The binder covers a patch of its target built mostly from loops, with helix surface at its edges. The patch is mixed: greasy side chains and prolines lie beside exposed backbone, tyrosines and acidic residues. The target is the FMN-binding protein MioC from Paraglaciecola sp., and the binder is a 77-residue minibinder. Every structure and every outcome below is computed, not measured, so all statements about binding rest on prediction.

Target sequence, MioC: MAKFEIVVGSVLGATEYVADAVQEVLTENQHTSTIHLTPKLSELDENATWIICSSTHGAGDLPENIEPFSKELLAKQFLNTNFIVIGLGDSSYDTFCYGANKLEMLMTNTGAKQLIPAMHIDVLNHPVPENIAVEYLETYLKNSNLG

Starting binder sequence: SEERRRANRLSSAQRERLEYVRRKAREAGGEVGEEILSLPNTPRSAYAILRLAYLAGILSREEYRSFIAALWREYAQ

Predicted starting complex, target first:
Amino acid sequence: MAKFEIVVGSVLGATEYVADAVQEVLTENQHTSTIHLTPKLSELDENATWIICSSTHGAGDLPENIEPFSKELLAKQFLNTNFIVIGLGDSSYDTFCYGANKLEMLMTNTGAKQLIPAMHIDVLNHPVPENIAVEYLETYLKNSNLG
Amino acid sequence: SEERRRANRLSSAQRERLEYVRRKAREAGGEVGEEILSLPNTPRSAYAILRLAYLAGILSREEYRSFIAALWREYAQ
């Protein structure tokens, strides 16, 4: 009975697999959601829960498709917005999940409420990263009485 | 960017790794083998190919980790 906005930062498509699986879990639990592959703040419902899914590009940068969204978040207030962060990366790098961490910081700076600690998924150790994201989300839904 | 889109082709090292995977997919056959063989030589399809090959048992875990690490390093992080 809740509304979700799924915001995707992706380079190779791994994060899109995660977003699709996240949406499926939400639908199975009687929630609605929209996946944003070219996210724009004007298209997101600020009273919804935002699920930010992003990989990291280069040496700790955001994927190109989500970089404009990150710039829109600067100097904004979203006091009624709740959010969750799911990051994908390669844990052998010092910049593991820096893209997701940057989005987490930007969202926190808007005054939005982070509902649970961010999930960081290591693609080397998890060939099906969406299964990790599903378990994480299902646990949240159960504990929050939304599951 | 435009340069990235125009150069959105796999490096020769990545193409060699995918050729190895495609040879193994031909030997294995079946629906997953056919799916792997149908995908183009692009970085996004390379990720899909490696993932399918691992899940189908065509690649070992060690081969998967090595190939994914090389792909991720070159095209994602």

Helices 4 and 5 of the binder make most of the starting interface. On helix 4, Arg44 and Arg51 form salt bridges with target Glu16 and Glu130, while Tyr47 and Tyr54 lie against target Ala14, Tyr17 and Pro127. On helix 5, Leu71 and Trp72 cover target Leu12, and Arg61 and Arg65 hydrogen-bond to the backbone of target Asn125 and Leu124. The C-terminal end, Ala76 and Gln77, runs along target Thr56, Gly58 and Tyr93.

### Candidate 1: p.Ala48Arg

Entry for p.Ala48Arg, on binder helix 4; relative to the parent sequence, predicted binding improves. Ala48 sits next to target Tyr17 but makes only slight contact with it. Arg48 forms a hydrogen bond with that tyrosine. The likely reason is that a long, polar side chain can use the tyrosine's hydroxyl group, which alanine cannot. The mutation is carried forward, and Arg48 joins the parent sequence.

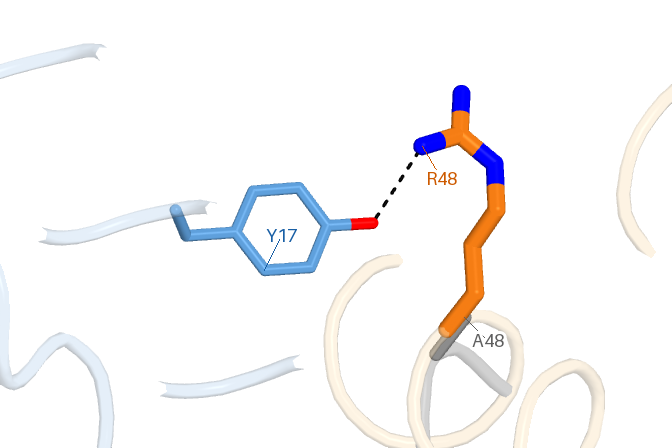
Close-up of p.Ala48Arg, with the old side chain in gray, the new one in orange and target Tyr17 in blue. Each close-up shows one of several predicted models, with close polar atoms joined by dashes; the text counts only contacts that most of the models share.

### Candidate 2: p.Arg48Glu

The predicted affinity of the p.Arg48Glu variant, set against the parent sequence, comes out behind. The mutation reverses the charge at the same helix 4 position. Arg48 hydrogen-bonds to target Tyr17; Glu48 only grazes it. Small packing gains appear elsewhere, with binder Trp72 on target Gly89, Arg73 on Tyr93 and Gln77 on Thr56, but they do not make up the difference. Losing the Tyr17 hydrogen bond is a plausible cause. Arg48 stays.

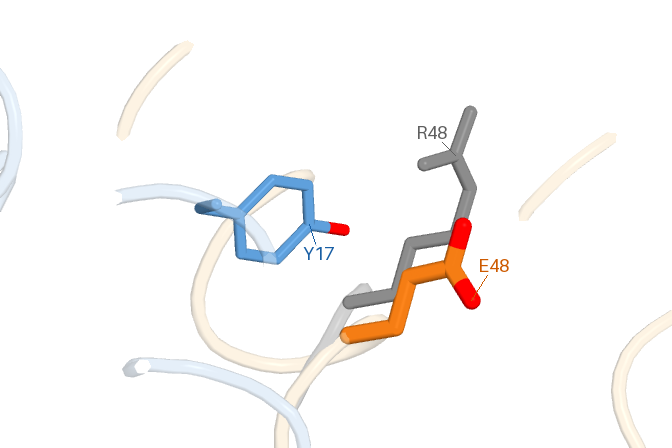
Close-up of p.Arg48Glu beside target Tyr17.

### Candidate 3: p.Arg65Gln

Introducing p.Arg65Gln into the binder keeps its predicted affinity for the target about where it was. Arg65, on helix 5, hydrogen-bonds to the backbone of target Leu124 and also packs against that residue. Gln65 keeps the hydrogen bond and gives up the packing. Glutamine is shorter and uncharged but still polar, which probably explains why the bond survives. The parent sequence is unchanged.

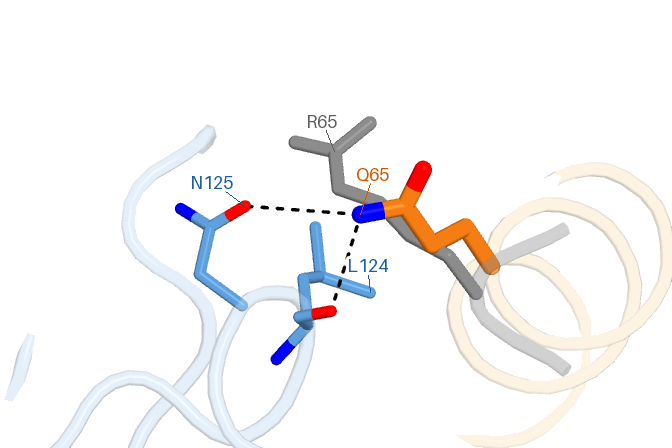
Close-up of p.Arg65Gln beside target Leu124 and Asn125.

### Candidate 4: p.Pro43Met

p.Pro43Met probably impairs binding, according to the prediction. Pro43 lies near the start of helix 4 and makes little contact with target Leu12. Met43 packs properly on Leu12, and the backbone of binder Tyr75 gains a hydrogen bond to target His57. Against that, Tyr47 loses its packing on target Gly13, Arg48 its hydrogen bond to Tyr17, and Ala69 its packing on Leu124. Proline is unusually rigid, so replacing it may disturb how the helix is held; the scattered losses fit that idea without proving it. Pro43 stays.

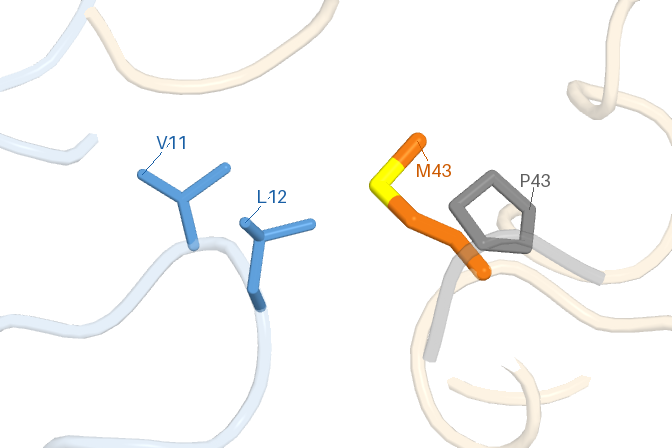
Close-up of p.Pro43Met beside target Val11 and Leu12.

### Candidate 5: p.Ala76Pro

Once p.Ala76Pro is introduced, the binder becomes a weaker binder by prediction. Ala76, near the end of helix 5, packs on target Leu12 and shares a backbone-to-backbone hydrogen bond with target Gly58. Pro76 packs on His57 and Gly58 instead, and the backbone bond is gone. Proline lacks the backbone N–H of other residues, which may be why. Tyr75 now covers Leu12, but Tyr47, Ala69 and Trp72 lose packing on target Gly13, Leu124 and Ala14 respectively. Ala76 stays.

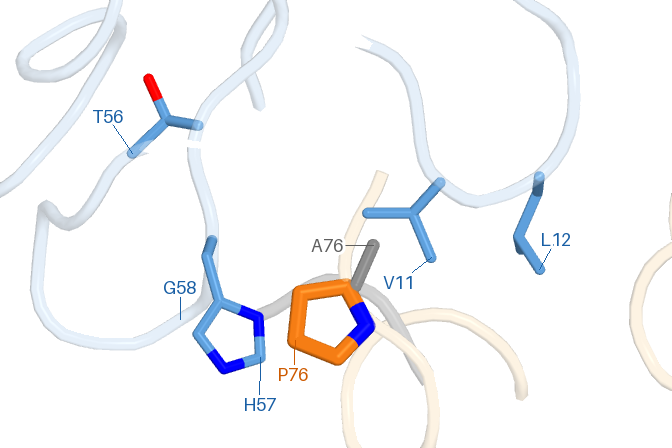
Close-up of p.Ala76Pro beside target Val11, Leu12, Thr56, His57 and Gly58.

### Candidate 6: p.Arg65Ile

Summary line: p.Arg65Ile and predicted binding to the target. Direction: none. This is a second mutation at Arg65, now to a purely greasy side chain. Ile65 cannot replace the side-chain hydrogen bond to the backbone of target Leu124, and it touches that residue only lightly. Trp72 gains packing on target Gly89, which may offset part of the loss. With glutamine also neutral here, the position appears tolerant. Arg65 remains in the parent sequence.

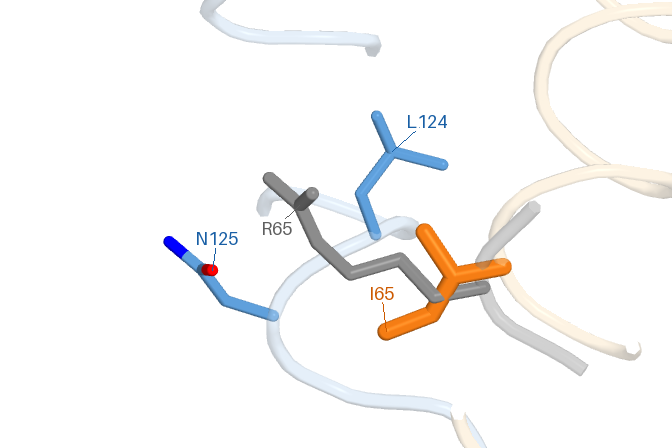
Close-up of p.Arg65Ile beside target Leu124 and Asn125.

### Candidate 7: p.Leu71Ala

Entry for p.Leu71Ala; relative to the parent sequence, predicted binding deteriorates sharply. Leu71 sits on helix 5 and packs on target Leu12. With alanine there, the prediction no longer settles on a trustworthy placement of the binder, so no new contacts can be read. Alanine is much smaller than leucine, and the probable cost is greasy surface that Leu12 needs covered. Leu71 stays.

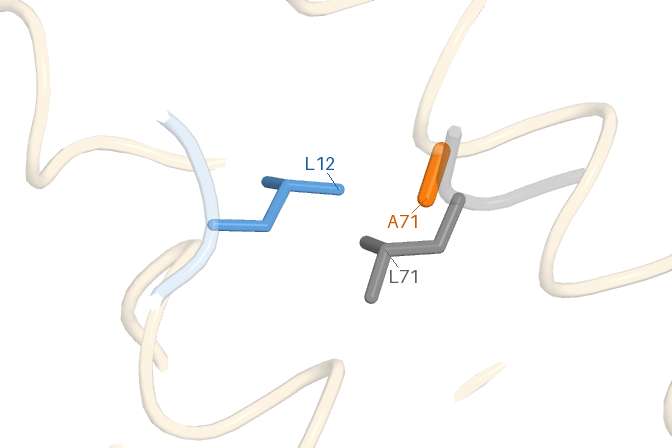
Close-up of p.Leu71Ala beside target Leu12.

### Candidate 8: p.Tyr47Trp

The predicted affinity of the p.Tyr47Trp variant, set against the parent sequence, comes out far behind. Tyr47, on helix 4, packs on target Leu12, Gly13, Ala14 and Tyr17. Trp47 keeps only Ala14. Farther off, Arg61 stops packing on target Pro127, Tyr64 loses a hydrogen bond to that proline's backbone, and Ala69 leaves Leu124; Arg73 and Gln77 gain packing on Tyr93 and Thr56. Both side chains are aromatic, so aromaticity alone is not enough. The larger tryptophan probably fits this spot poorly. Tyr47 stays.

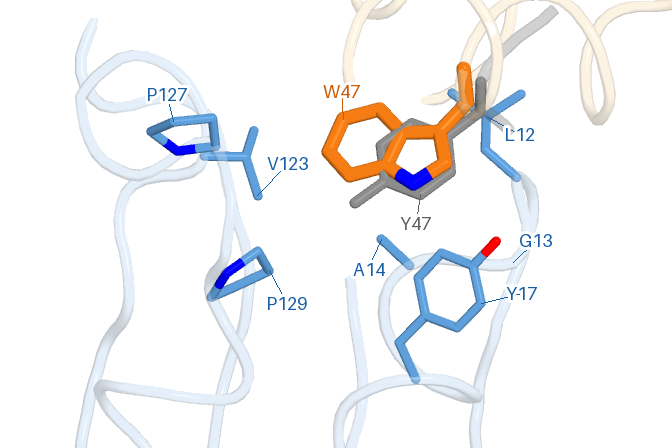
Close-up of p.Tyr47Trp beside target Leu12, Gly13, Ala14, Tyr17, Val123, Pro127 and Pro129.

### Candidate 9: p.Arg44Asn

Introducing p.Arg44Asn into the binder lowers its predicted affinity for the target. Arg44, on helix 4, forms a salt bridge with target Glu16 and packs on Leu12. Asn44 still packs on Leu12 and hydrogen-bonds to its backbone, but it has no charge to pair with Glu16. That missing charge pair is the likeliest cause. Other contacts also shift: Trp72, Tyr75 and Gln77 gain some, while Tyr47 and Ala69 lose packing and Ala76 loses its backbone bond to target Gly58. Arg44 stays.

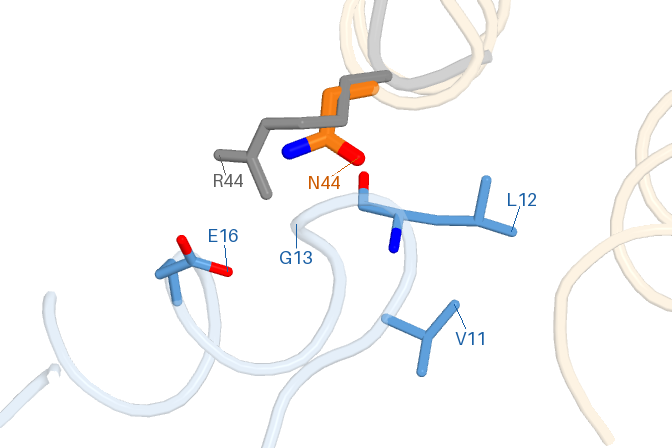
Close-up of p.Arg44Asn beside target Val11, Leu12, Gly13 and Glu16.

### Candidate 10: p.Arg48Phe

p.Arg48Phe probably impairs binding, again by prediction. Phe48 packs on target Tyr17, where Arg48 hydrogen-bonds to it. Elsewhere, Ile68 gains packing on target Leu124 and Arg73 on Tyr93, while Tyr47 leaves Gly13, Arg61 leaves Pro127, and Tyr64 loses its hydrogen bond to the Pro127 backbone. Phenylalanine offers ring contact but no polar group, so the lost hydrogen bond may again matter, as it may with glutamate. Arg48 stays.

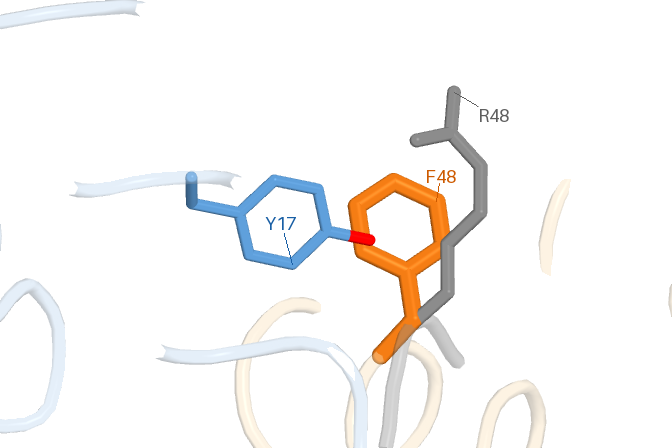
Close-up of p.Arg48Phe beside target Tyr17.

### Candidate 11: p.Gln77Arg

Once p.Gln77Arg is introduced, the binder becomes a tighter binder by prediction. Residue 77 is the last in the chain, in a loop beyond helix 5. Gln77 and Arg77 alike pack on target Gly58 and Tyr93. The only other change is that Leu55, on helix 4, gains packing on target Val128. Arginine adds positive charge and length, but no new partner for it appears, so the contacts do not explain the gain. The mutation is carried forward, and the parent sequence now holds Arg48 and Arg77.

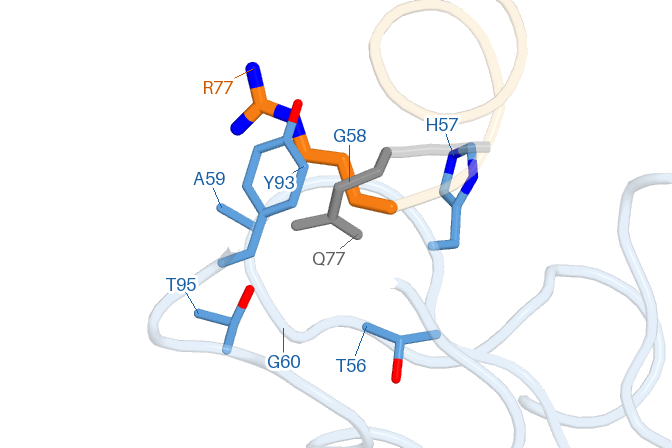
Close-up of p.Gln77Arg beside target Thr56, His57, Gly58, Ala59, Gly60, Tyr93 and Thr95.

### Candidate 12: p.Arg51Phe

Summary line: p.Arg51Phe and predicted binding to the target. Direction: downward, and by a large margin. Arg51, on helix 4, packs on target Tyr17 and forms a salt bridge with target Glu130. With phenylalanine in its place, the predicted complex is too uncertain for its contacts to be read. Phenylalanine could lie against a tyrosine, but it carries no charge to answer Glu130, which is a reasonable explanation for the drop. Arg51 stays.

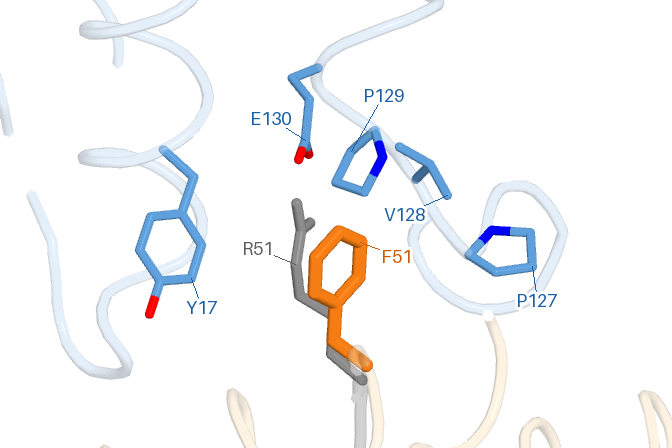
Close-up of p.Arg51Phe beside target Tyr17, Pro127, Val128, Pro129 and Glu130.

### Candidate 13: p.Tyr64Arg

Entry for p.Tyr64Arg; relative to the parent sequence, predicted binding improves. Tyr64, on helix 5, packs on target Pro127. Arg64 keeps that packing and adds a hydrogen bond to the backbone of target Val123. Leu55 loses its packing on Val128, evidently an affordable cost. Arginine is both long and polar, so it can plausibly cover the proline and still serve exposed backbone. The mutation is carried forward, and Arg64 joins Arg48 and Arg77 in the parent sequence.

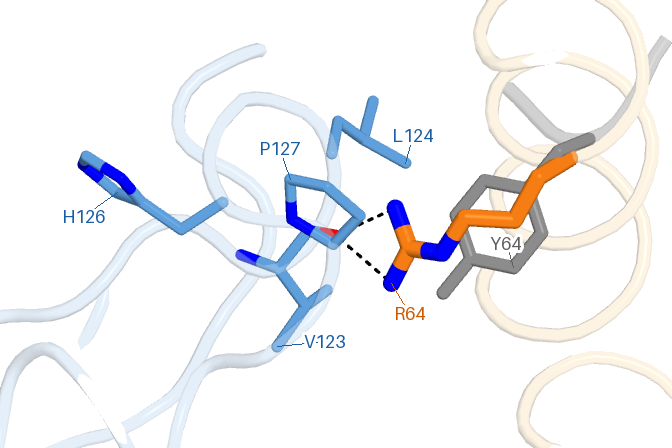
Close-up of p.Tyr64Arg beside target Val123, Leu124, His126 and Pro127.

### Candidate 14: p.Leu71Lys

The predicted affinity of the p.Leu71Lys variant, set against the parent sequence, comes out far behind. Leu71 packs on target Leu12. Lysine is longer than alanine, yet it too leaves the binder without a dependable predicted placement, so there are no new contacts to compare. A charged group facing a greasy leucine is a poor match, and this probably accounts for the loss. Together with the alanine variant, it suggests that this position needs bulk and greasiness at once. Leu71 stays.

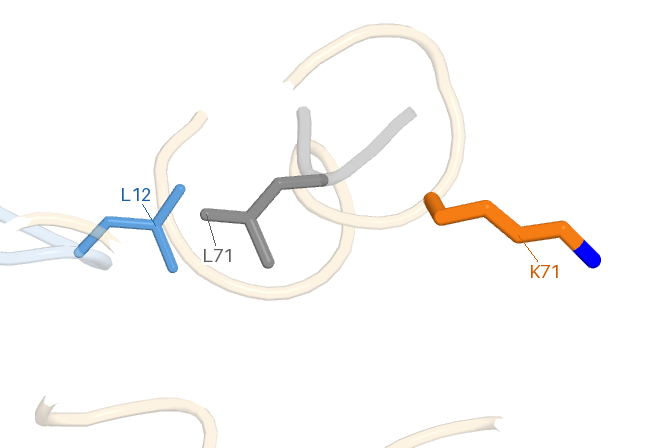
Close-up of p.Leu71Lys beside target Leu12, with the variant laid onto the earlier design's pose.

### Candidate 15: p.Arg61Tyr

Introducing p.Arg61Tyr into the binder keeps its predicted affinity for the target roughly level. Arg61, on helix 5, hydrogen-bonds to the backbone of target Asn125 and packs on Pro127. Tyr61 does both as well, and nearby Arg64 gains a hydrogen bond to the backbone of Leu124. Tyrosine has a polar hydroxyl and a broad ring, so it can plausibly fill both roles. The parent sequence keeps Arg61.

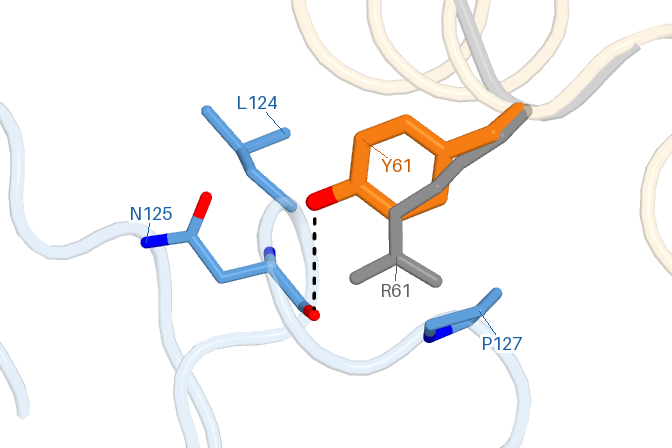
Close-up of p.Arg61Tyr beside target Leu124, Asn125 and Pro127.

### Candidate 16: p.Tyr54Trp

p.Tyr54Trp probably impairs binding, as modelled. Tyr54, on helix 4, packs on target Pro127 and Val128. Trp54 holds on to Pro127 but not Val128. Neighboring Arg61 loses both its hydrogen bond to the Asn125 backbone and its packing on Pro127, while Arg64 gains a bond to the Leu124 backbone. The larger ring system may crowd this corner. Tyr54 stays.

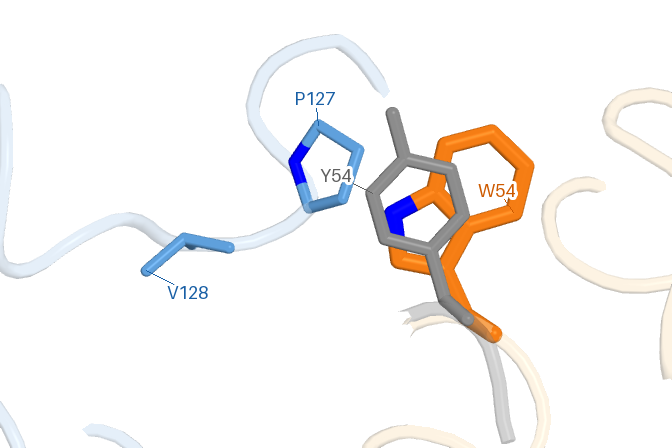
Close-up of p.Tyr54Trp beside target Pro127 and Val128.

### Candidate 17: p.Arg61Val

Once p.Arg61Val is introduced, the binder becomes neither a tighter nor a weaker binder, as far as the prediction can tell. Val61 has no polar side-chain group, so the hydrogen bond to the backbone of target Asn125 disappears, while the packing on Pro127 remains. Arginine, tyrosine and valine all keep that packing and all perform alike, so the hydrogen bond seems to add little here. Arg61 remains in the parent sequence.

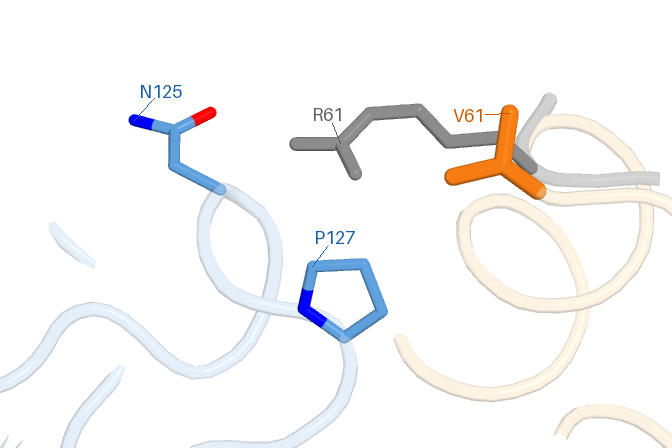
Close-up of p.Arg61Val beside target Asn125 and Pro127.

### Candidate 18: p.Pro43Gln

Summary line: p.Pro43Gln and predicted binding to the target. Direction: downward, and by a large margin. Pro43 and Gln43 touch target Leu12 equally lightly, so the direct contact does not explain the result. The losses lie elsewhere: Arg48 no longer hydrogen-bonds to Tyr17, Ala69 leaves Leu124, and Arg77 leaves Tyr93. Arg64 and Tyr75 gain contacts with Leu124 and His57. As with methionine, losing proline's rigidity may be what matters. Pro43 stays.

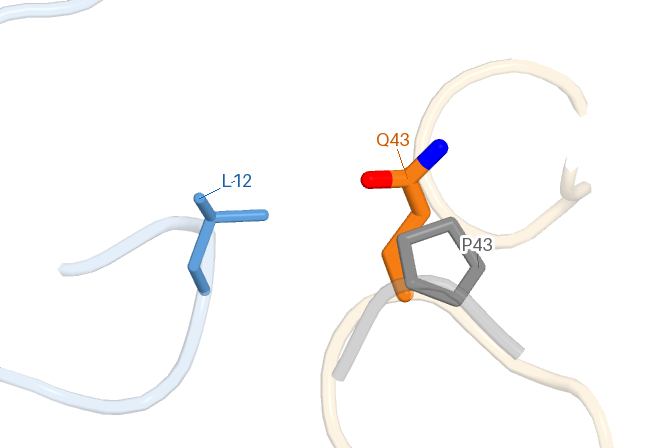
Close-up of p.Pro43Gln beside target Leu12.

### The design that stands

The best design overall is the starting binder with p.Ala48Arg/p.Tyr64Arg/p.Gln77Arg. Its predicted affinity is far better than that of the start, and its modelled interface is confident.

Final binder sequence: SEERRRANRLSSAQRERLEYVRRKAREAGGEVGEEILSLPNTPRSAYRILRLAYLAGILSREERRSFIAALWREYAR

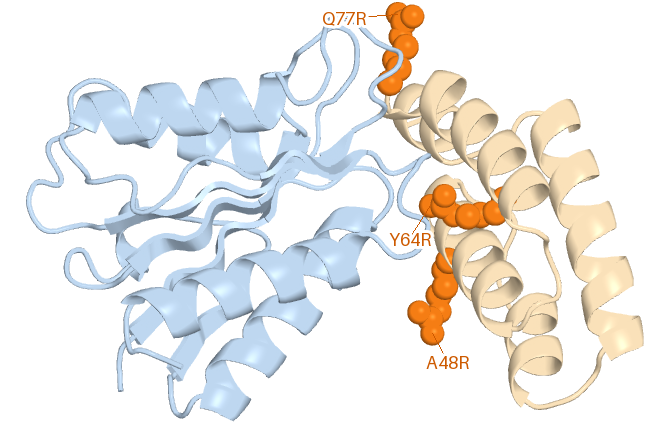
The whole final complex, with the target in pale blue, the binder in pale orange and the side chains that differ from the start as orange spheres.

### What this target wants from a binder

The predictions favor a greasy, well-sized side chain over target Leu12. Leucine at binder position 71 serves; alanine and lysine both fail badly. They also favor tyrosine at positions 47 and 54, against the Leu12 to Tyr17 stretch and against Pro127 and Val128. Tryptophan is worse at both, so a larger ring is best avoided there.

Arginine suits the acidic edge. Position 44 faces Glu16 and position 51 faces Glu130, and the uncharged replacements tried are predicted to be weaker. At position 48, arginine beats alanine, glutamate and phenylalanine, in keeping with a hydrogen bond to Tyr17. At position 64, arginine improves on tyrosine by serving the Val123 backbone while still covering Pro127. Arginine at position 77 is also favored, for reasons the contacts leave open.

Positions 61 and 65 are forgiving, and their hydrogen bonds appear to count for little on their own. Proline is favored at position 43 although it hardly meets the target, but disfavored at position 76, where alanine's backbone pairs with Gly58. New contacts alone are a poor guide: several weaker candidates gain some while losing others.